Biochemist: The target is a colicin or pyocin immunity protein from Gammaproteobacteria, and the binder is an antibody Fv with a heavy chain, HC, and a light chain, LC.

The target sequence is: MSRDKLIKLILKIQGNEGTEEETDADIDLLVNSVLDPEAVDYIFHHEWTADFIADKIISYTPMVL

The starting design is: VH: EVQLVESGGGLVQPGGSLRLSCAASGFTVSSYRMHWVRQAPGKGLEWVASIRISEGSTYYADSVKGRFTISADTSKNTAYLQMNSLRAEDTAVYYCARGGDRKDIYSYRWLDYWGQGTLVTVSS VL: DIQMTQSPSSLSASVGDRVTITCRASQSNTYFVAWYQQKPGKAPKLLIYSNSYLASGVPSRFSGSRSGTDFTLTISSLQPEDFATYYCQQYYSSSWTFGQGTKVEIK

A model of the two together, with the target as the first chain:
Amino acid sequence: MSRDKLIKLILKIQGNEGTEEETDADIDLLVNSVLDPEAVDYIFHHEWTADFIADKIISYTPMVL
Amino acid sequence: EVQLVESGGGLVQPGGSLRLSCAASGFTVSSYRMHWVRQAPGKGLEWVASIRISEGSTYYADSVKGRFTISADTSKNTAYLQMNSLRAEDTAVYYCARGGDRKDIYSYRWLDYWGQGTLVTVSS
Amino acid sequence: DIQMTQSPSSLSASVGDRVTITCRASQSNTYFVAWYQQKPGKAPKLLIYSNSYLASGVPSRFSGSRSGTDFTLTISSLQPEDFATYYCQQYYSSSWTFGQGTKVEIK
Repeated sequence: MSRDKLIKLILKIQGNEGTEEETDADIDLLVNSVLDPEAVDYIFHHEWTADFIADKIISYTPMVL
Repeated sequence: EVQLVESGGGLVQPGGSLRLSCAASGFTVSSYRMHWVRQAPGKGLEWVASIRISEGSTYYADSVKGRFTISADTSKNTAYLQMNSLRAEDTAVYYCARGGDRKDIYSYRWLDYWGQGTLVTVSS
Repeated sequence: DIQMTQSPSSLSASVGDRVTITCRASQSNTYFVAWYQQKPGKAPKLLIYSNSYLASGVPSRFSGSRSGTDFTLTISSLQPEDFATYYCQQYYSSSWTFGQGTKVEIK
């Protein structure tokens, strides 16, 4: 998923204007399109911007110690 | 204070019908998804049905589909479960529960407040 | 149809013990669970939502985590009031599914 598409999806979820079914579909798309298992948490439990959330998701990497 | 009070349980014969009520206080039922969850004696929890009346949205477990109908009356702030064609395996304590606030985008998937339950016994 | 398999089905523990309960989703598309506590004769109570977030008023000795399709509830130091049955619950495609439950008993 491109950065621009990811930002748009995050903004749509944050806007919370759809039905529960529409929100389910958007959350499922997010979860299935990204590697970061905490992606949804960034939206609901933080006051971060969609740009910051998108960049945090994109920068998620496997543990490199 | 959020409260959910179930009523309408009792003894009923197989093939019979019963209507459960869930009187809500401390919130408006039209603003939340309302649920029925049952627990057979000595067994675990089984989700039965949910309704979000503001979106016209109802869902049922396969085990009750076609026999049970969930509804709500906003003027009485009450949810209902109409149970028809009852079977022995429907014997359980029936709990009413509330889904999370729609304002919390993801919380509608979890059951944040529960009533005390009402016992339904289906026996000859 | 998605199923949640809890393990163990029961366990015995002493006050102060660290207790871990696991739920496994039958499919890899389960990402989030909630955990509920139920004491005998009482209604269930929400403990944890979205894998790891404590419900209001829940003590910090409770924690939750996810690894793949395995979801865990941990009680870091078991207290007398924690002896109960614990259920995990997932949501997928407009269906709410509970695990079979784990009974935590005093040893």

Numbering sequentially along each chain, where is the site?

Structural biologist: It is mostly helical, combining the acidic Glu20, Glu21, Asp24, Asp28 and Asp41, the hydrophobic Ile13, Ile27, Val31, Val40 and Phe44, and a loop around Asn16. All structures and binding effects here are computed, however believable, and none is measured.

Biochemist: The best design so far is always our parent. What does the first trial, HC R102Y + LC S94N, do?

Structural biologist: It is expected to hurt. HC Arg102 hydrogen bonds to the target's Asn16, Thr23 and the Gly18 and Thr19 backbone, a network tyrosine probably cannot reproduce. LC Ser94 has no lasting contact. The variant cannot be placed reliably, so this explanation is an inference.

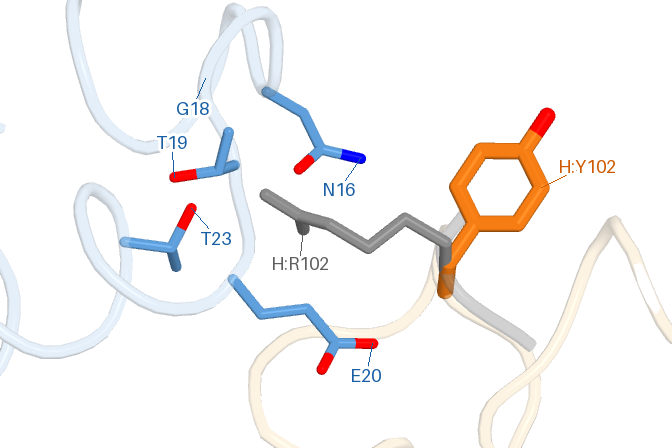
HC R102Y overlaid on the parent's pose near target Asn16, Gly18, Thr19 and Thr23, with the old side chain gray, the new orange and the target blue. Each close-up shows one of several predicted models, with close polar atoms joined by dashes; the text follows the consensus of the predictions, so the two can differ.

Biochemist: And HC R109N + LC Y31V?

Structural biologist: That is predicted to be very damaging. It removes HC Arg109's salt bridge to target Asp24 and the LC Tyr31 ring that rests on target Val31. No dependable pose emerges, and either loss could matter.

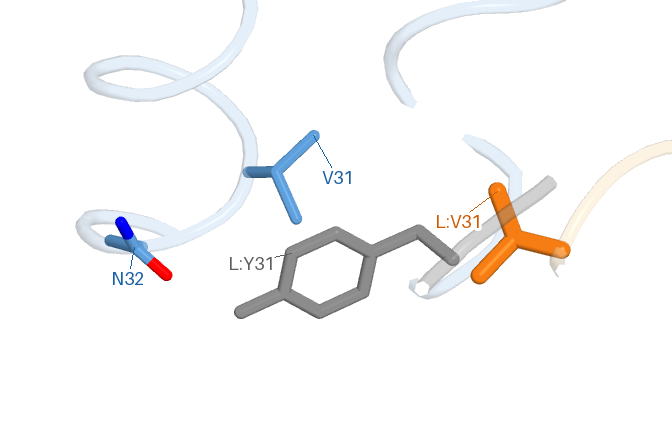
LC Y31V with target Val31 and Asn32.

Biochemist: What about HC Y59F + I105L?

Structural biologist: The pair is predicted to be tolerated, with no gain, so the parent stays. HC Phe59 lies against target Glu21 where tyrosine's hydroxyl made a hydrogen bond. HC Leu105 gives up target Gln14 but keeps Ile13, Asn16 and Phe44, as might be expected of a similar aliphatic side chain.

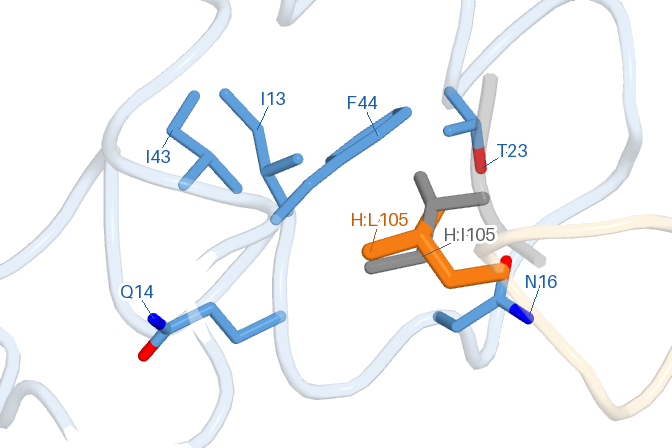
HC I105L among target Ile13, Gln14, Asn16 and Phe44.

Biochemist: Now HC I105L + Y106A?

Structural biologist: This is predicted to bind more tightly and becomes the parent. HC Leu105 sits as in the previous trial. In CDR-H3, Tyr106 covered target Ile27, Val40 and Phe44, whereas alanine touches only Phe44. Lost contacts don't explain a gain; perhaps the ring crowded the interface, though neither replacement is tested alone.

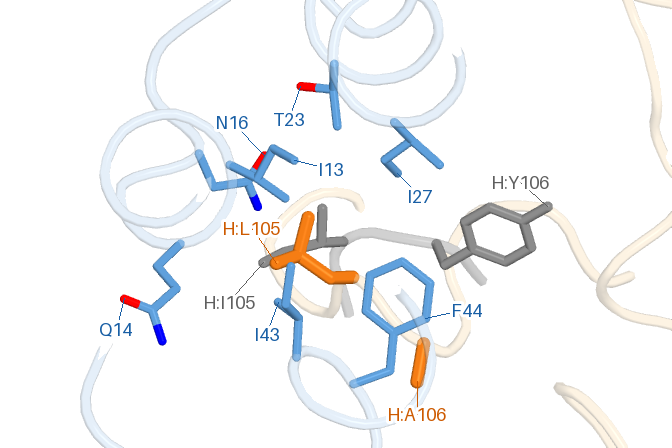
HC I105L + Y106A near target Ile13, Ile27 and Phe44.

Biochemist: How does HC R52N + R102T fare?

Structural biologist: It is far less likely to bind, by the model, and has no trustworthy pose. HC Arg52 forms a salt bridge with target Glu20, and HC Arg102 lies against that glutamate while bonding to the adjoining loop. Short, neutral side chains presumably lack the reach and charge.

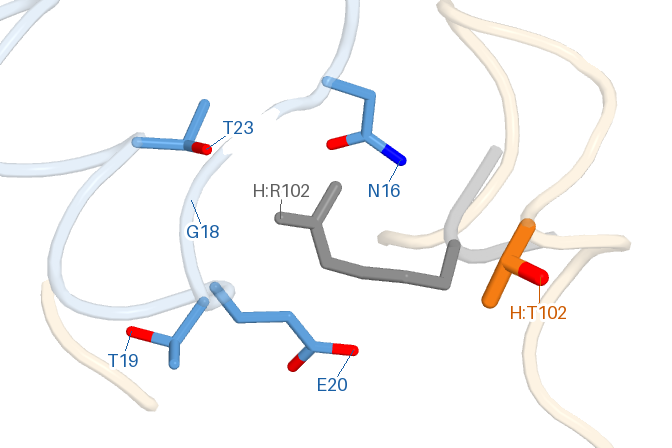
HC R102T beside target Asn16, Gly18, Thr19, Glu20 and Thr23.

Biochemist: And HC L105P + LC Y31W?

Structural biologist: They are predicted to diminish binding. LC Trp31 keeps target Val31, adds Val40 and hydrogen bonds to Asp28. But HC Pro105 loses target Ile13, and hydrogen bonds from HC Arg102 to Thr23 and from the HC Lys103 backbone to Asn16 disappear. Proline may distort CDR-H3.

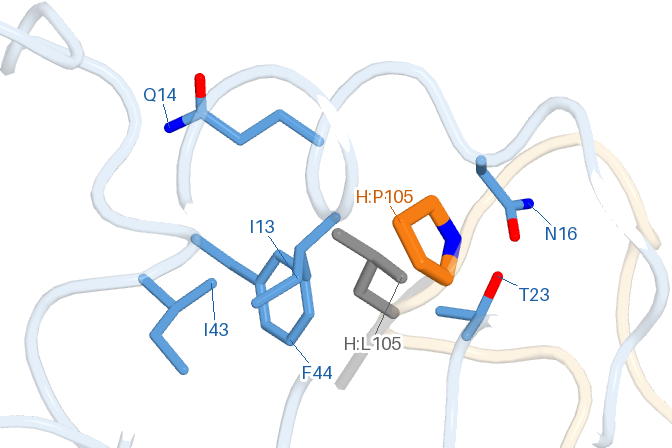
HC L105P near target Ile13, Asn16 and Phe44.

Biochemist: What happens with LC F32L + Y91R?

Structural biologist: The pair is predicted to be advantageous and is carried forward. In CDR-L3, Arg91 exchanges tyrosine's hydrogen bond to target Asp24 for a salt bridge, which suits an acidic surface. The smaller LC Leu32 keeps target Phe44 and releases Val40, while LC Tyr31 gains Ile27, Val40 and a hydrogen bond to Asp28. Charge, room or both may contribute.

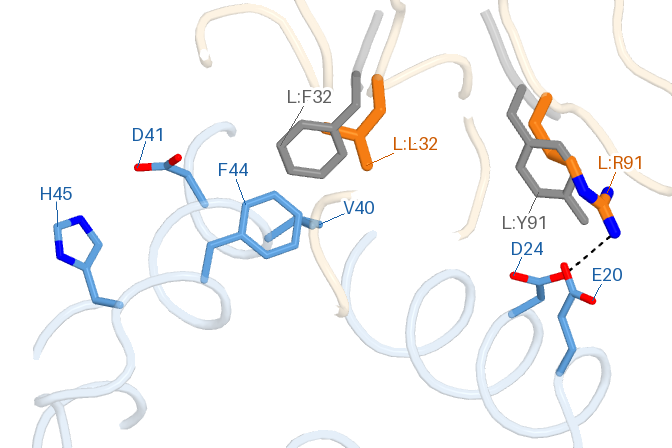
LC F32L + Y91R with target Asp24, Val40 and Phe44.

Biochemist: Next, LC A55Q + Y92R?

Structural biologist: The model makes it less likely to bind. Neither position touches the target consistently, before or after, so the contacts offer no explanation.

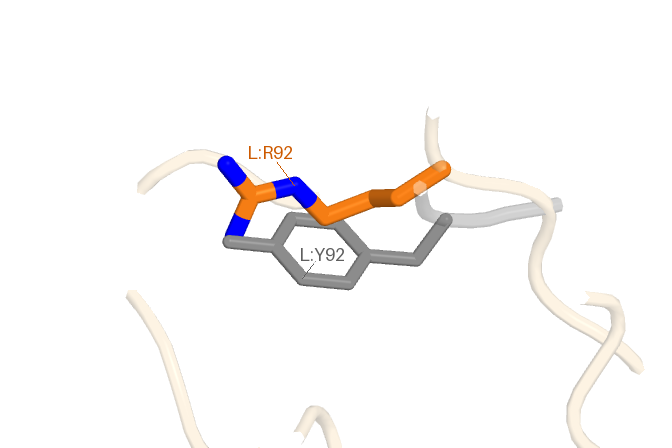
LC Y92R, with no target residue near enough to draw.

Biochemist: And HC R33Y + R109V?

Structural biologist: They are expected to hurt badly. HC Arg33 pairs with target Glu20, and HC Arg109 with Asp24. Neither replacement can form a salt bridge, a plausible cause, although the variant's placement is too uncertain to inspect.

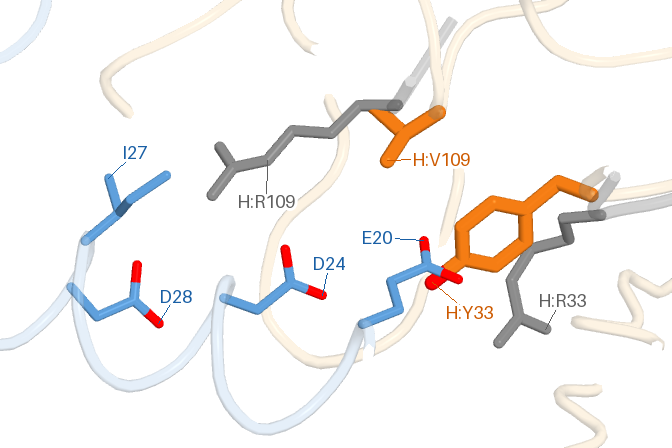
HC R33Y + R109V overlaid on the parent's pose near target Glu20 and Asp24.

Biochemist: What of HC R52Q + E55D, in CDR-H2?

Structural biologist: That variant is predicted to bind much more weakly. HC Arg52's salt bridge to target Glu20 goes, as does HC Glu55's hold on Thr19 and the Glu20 backbone; neither new residue keeps a stable contact. The LC picks up target His45, apparently poor compensation.

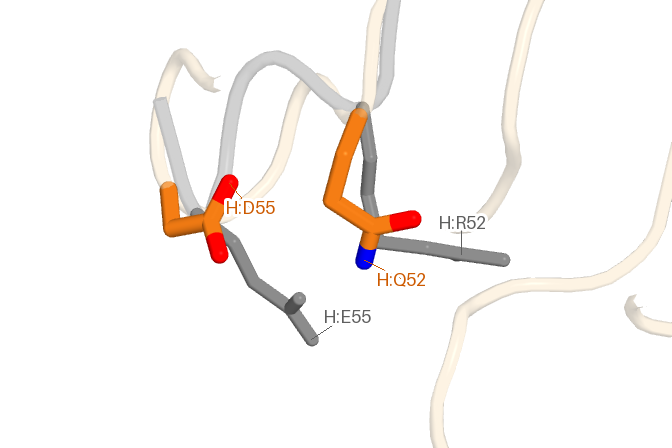
HC R52Q + E55D, with the parent overlaid on the new pose and no target residue near enough to draw.

Biochemist: Then HC L105H + LC L32W?

Structural biologist: Predicted binding is sharply diminished. HC His105 retains target Phe44 but loses Ile13 and Asn16, suggesting that a polar ring fits poorly there. LC Trp32 adds target Ile27, Val40 and a hydrogen bond to Asp41, but LC Ser50 loses Phe44 and LC Tyr53 its bond to Asp41.

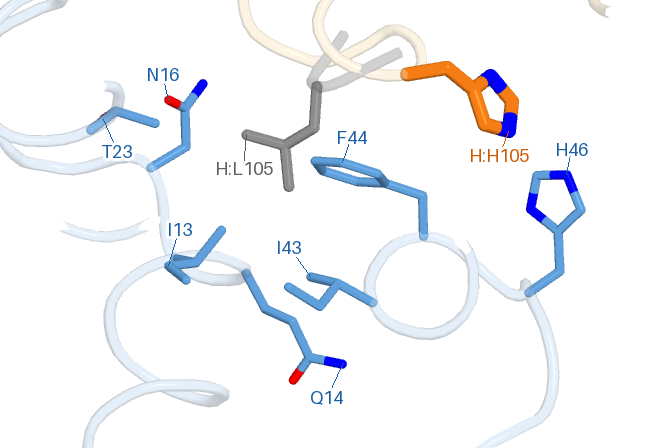
HC L105H near target Ile13, Asn16 and Phe44.

Biochemist: How about LC Y31K + S50W?

Structural biologist: It is predicted to be strongly damaging. LC Lys31 keeps only target Val31, giving up tyrosine's Ile27, Val40 and Asp28 contacts. LC Trp50 spreads beyond serine's Phe44 contact to Ile27, Val40 and Asp41, while LC Leu32 loses Phe44. The large ring may be displacing its neighbours.

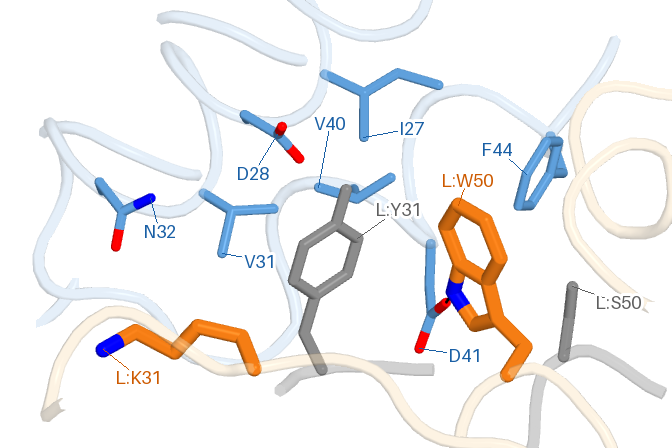
LC Y31K + S50W with target Ile27, Asp28, Val31, Val40 and Phe44.

Biochemist: And HC R33P + Y108F?

Structural biologist: The variant is much less likely to bind, by the model, and the pose moves. HC Pro33 loses arginine's salt bridge to target Glu20. HC Tyr108 lay against Glu20, Thr23 and Asp24; phenylalanine lacks the hydroxyl for bonding to Asp24 and meets Asn16 instead. Either change could unseat the antibody.

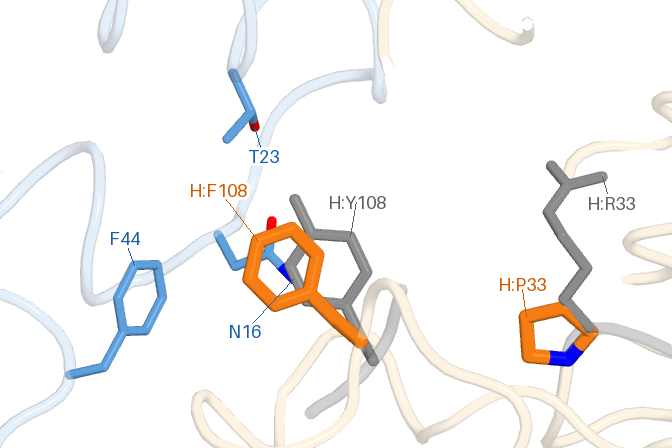
HC R33P + Y108F near target Asn16, Thr23 and Phe44, with the parent overlaid on the new pose.

Biochemist: What does LC N29Y + Y31I do?

Structural biologist: It is expected to hurt. LC position 29 only grazes the target with either residue. LC Ile31 keeps target Val31 and Val40 but loses Ile27 and the Asp28 hydrogen bond, hinting that hydrophobicity alone cannot stand in for tyrosine.

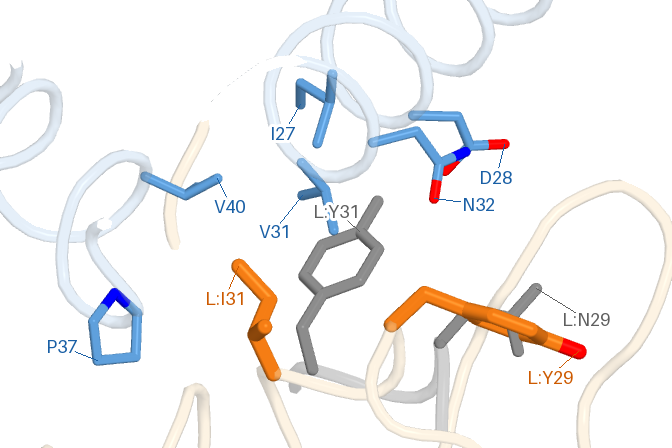
LC N29Y + Y31I near target Ile27, Asp28, Val31 and Val40.

Biochemist: And HC A106Y + LC R91Y, both starting residues?

Structural biologist: Together they are predicted to diminish binding greatly. LC Tyr91 returns from a salt bridge to a hydrogen bond with target Asp24. HC Tyr106 adds target His46 to Phe44, but LC Tyr31 and Tyr53 lose their bonds to Asp28 and Asp41. That fits both the charge and crowding ideas without separating them.

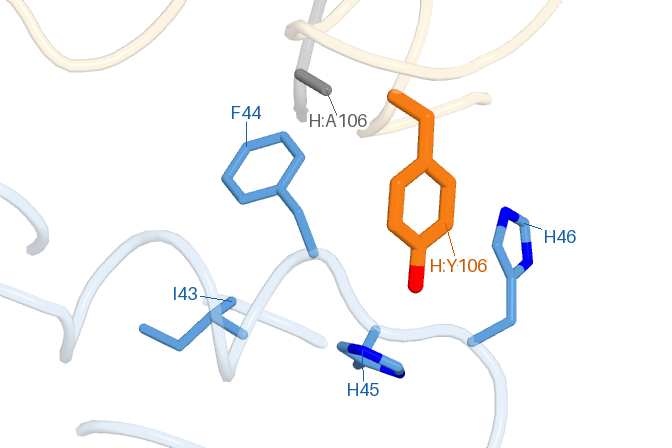
HC A106Y beside target Phe44 and His46.

Biochemist: What about HC L105T + LC L32F?

Structural biologist: Much weaker binding is predicted. HC Thr105 trades target Asn16 for Gln14, and LC Phe32 adds Ile27 and Val40. Meanwhile HC Arg102 loses hydrogen bonds to target Asn16, Gly18 and Thr19, which may outweigh the extra packing.

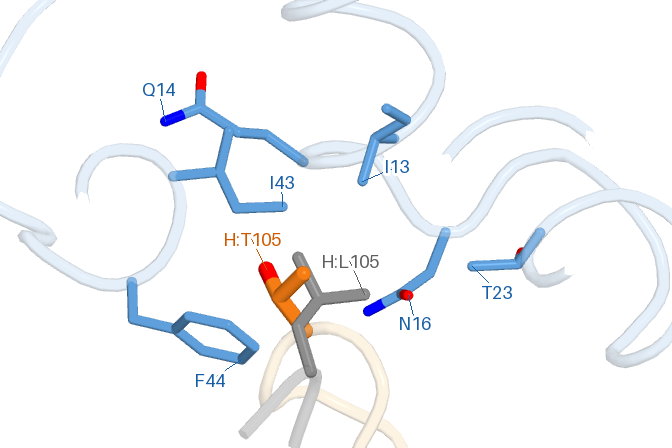
HC L105T among target Ile13, Gln14, Asn16 and Phe44.

Biochemist: Now HC R102N + A106H?

Structural biologist: This is expected to hurt considerably. Of arginine's network, HC Asn102 retains only its backbone bond to target Asn16, probably because it is too short. HC His106 keeps target Phe44 and bonds to His46, but LC Tyr53 again loses its Asp41 bond.

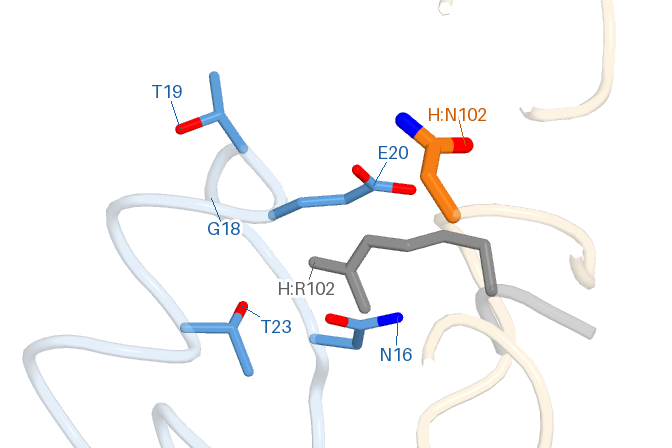
HC R102N near target Asn16, Gly18, Thr19 and Thr23.

Biochemist: And HC L105R + LC Y53W?

Structural biologist: The prediction is that they are severely damaging. HC Arg105 keeps target Phe44 but loses Ile13 and Asn16; charge seems ill suited to this hydrophobic spot. LC Trp53 abandons tyrosine's Asp41 hydrogen bond and Phe44 contact for target His46.

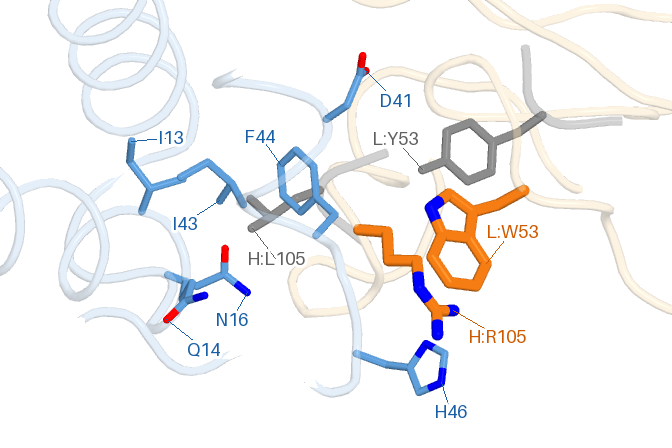
HC L105R + LC Y53W near target Ile13, Asn16, Asp41, Phe44 and His46.

Biochemist: Which design comes out best overall?

Structural biologist: The one carrying HC I105L + Y106A and LC F32L + Y91R. It is predicted to bind much more tightly than the start, with a confidently modelled interface.

Its sequence is: VH: EVQLVESGGGLVQPGGSLRLSCAASGFTVSSYRMHWVRQAPGKGLEWVASIRISEGSTYYADSVKGRFTISADTSKNTAYLQMNSLRAEDTAVYYCARGGDRKDLASYRWLDYWGQGTLVTVSS VL: DIQMTQSPSSLSASVGDRVTITCRASQSNTYLVAWYQQKPGKAPKLLIYSNSYLASGVPSRFSGSRSGTDFTLTISSLQPEDFATYYCQQRYSSSWTFGQGTKVEIK

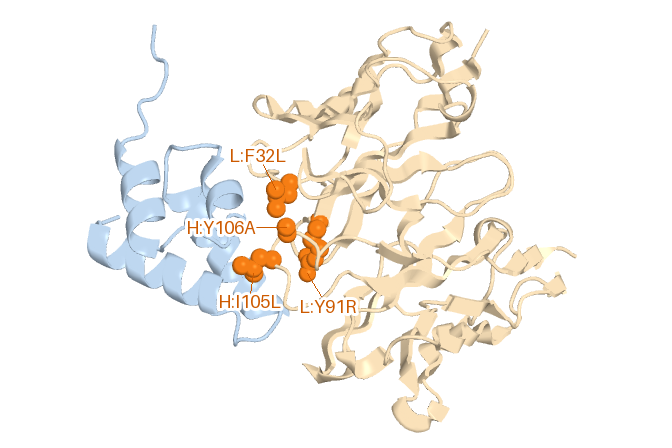
The final complex, with the target pale blue, the binder pale orange and the replaced side chains as orange spheres.

Biochemist: So what does this target want from a binder?

Structural biologist: Replacements came in pairs, so individual roles are inferred. The predictions favor arginines facing the acidic helix: HC Arg33 and Arg52 at target Glu20, and HC Arg109 and LC Arg91 at Asp24, with HC Arg102 reaching the Asn16 loop. They favor tyrosines that both pack and hydrogen bond: HC Tyr108 at target Asp24, LC Tyr31 at Asp28 and LC Tyr53 at Asp41.

Around target Phe44, they favor modest side chains: leucine or isoleucine at HC 105, alanine at HC 106, leucine at LC 32 and serine at LC 50. They argue against removing those arginines, putting proline or polar residues at HC 105, and crowding Phe44 with new rings, even when those rings add contacts.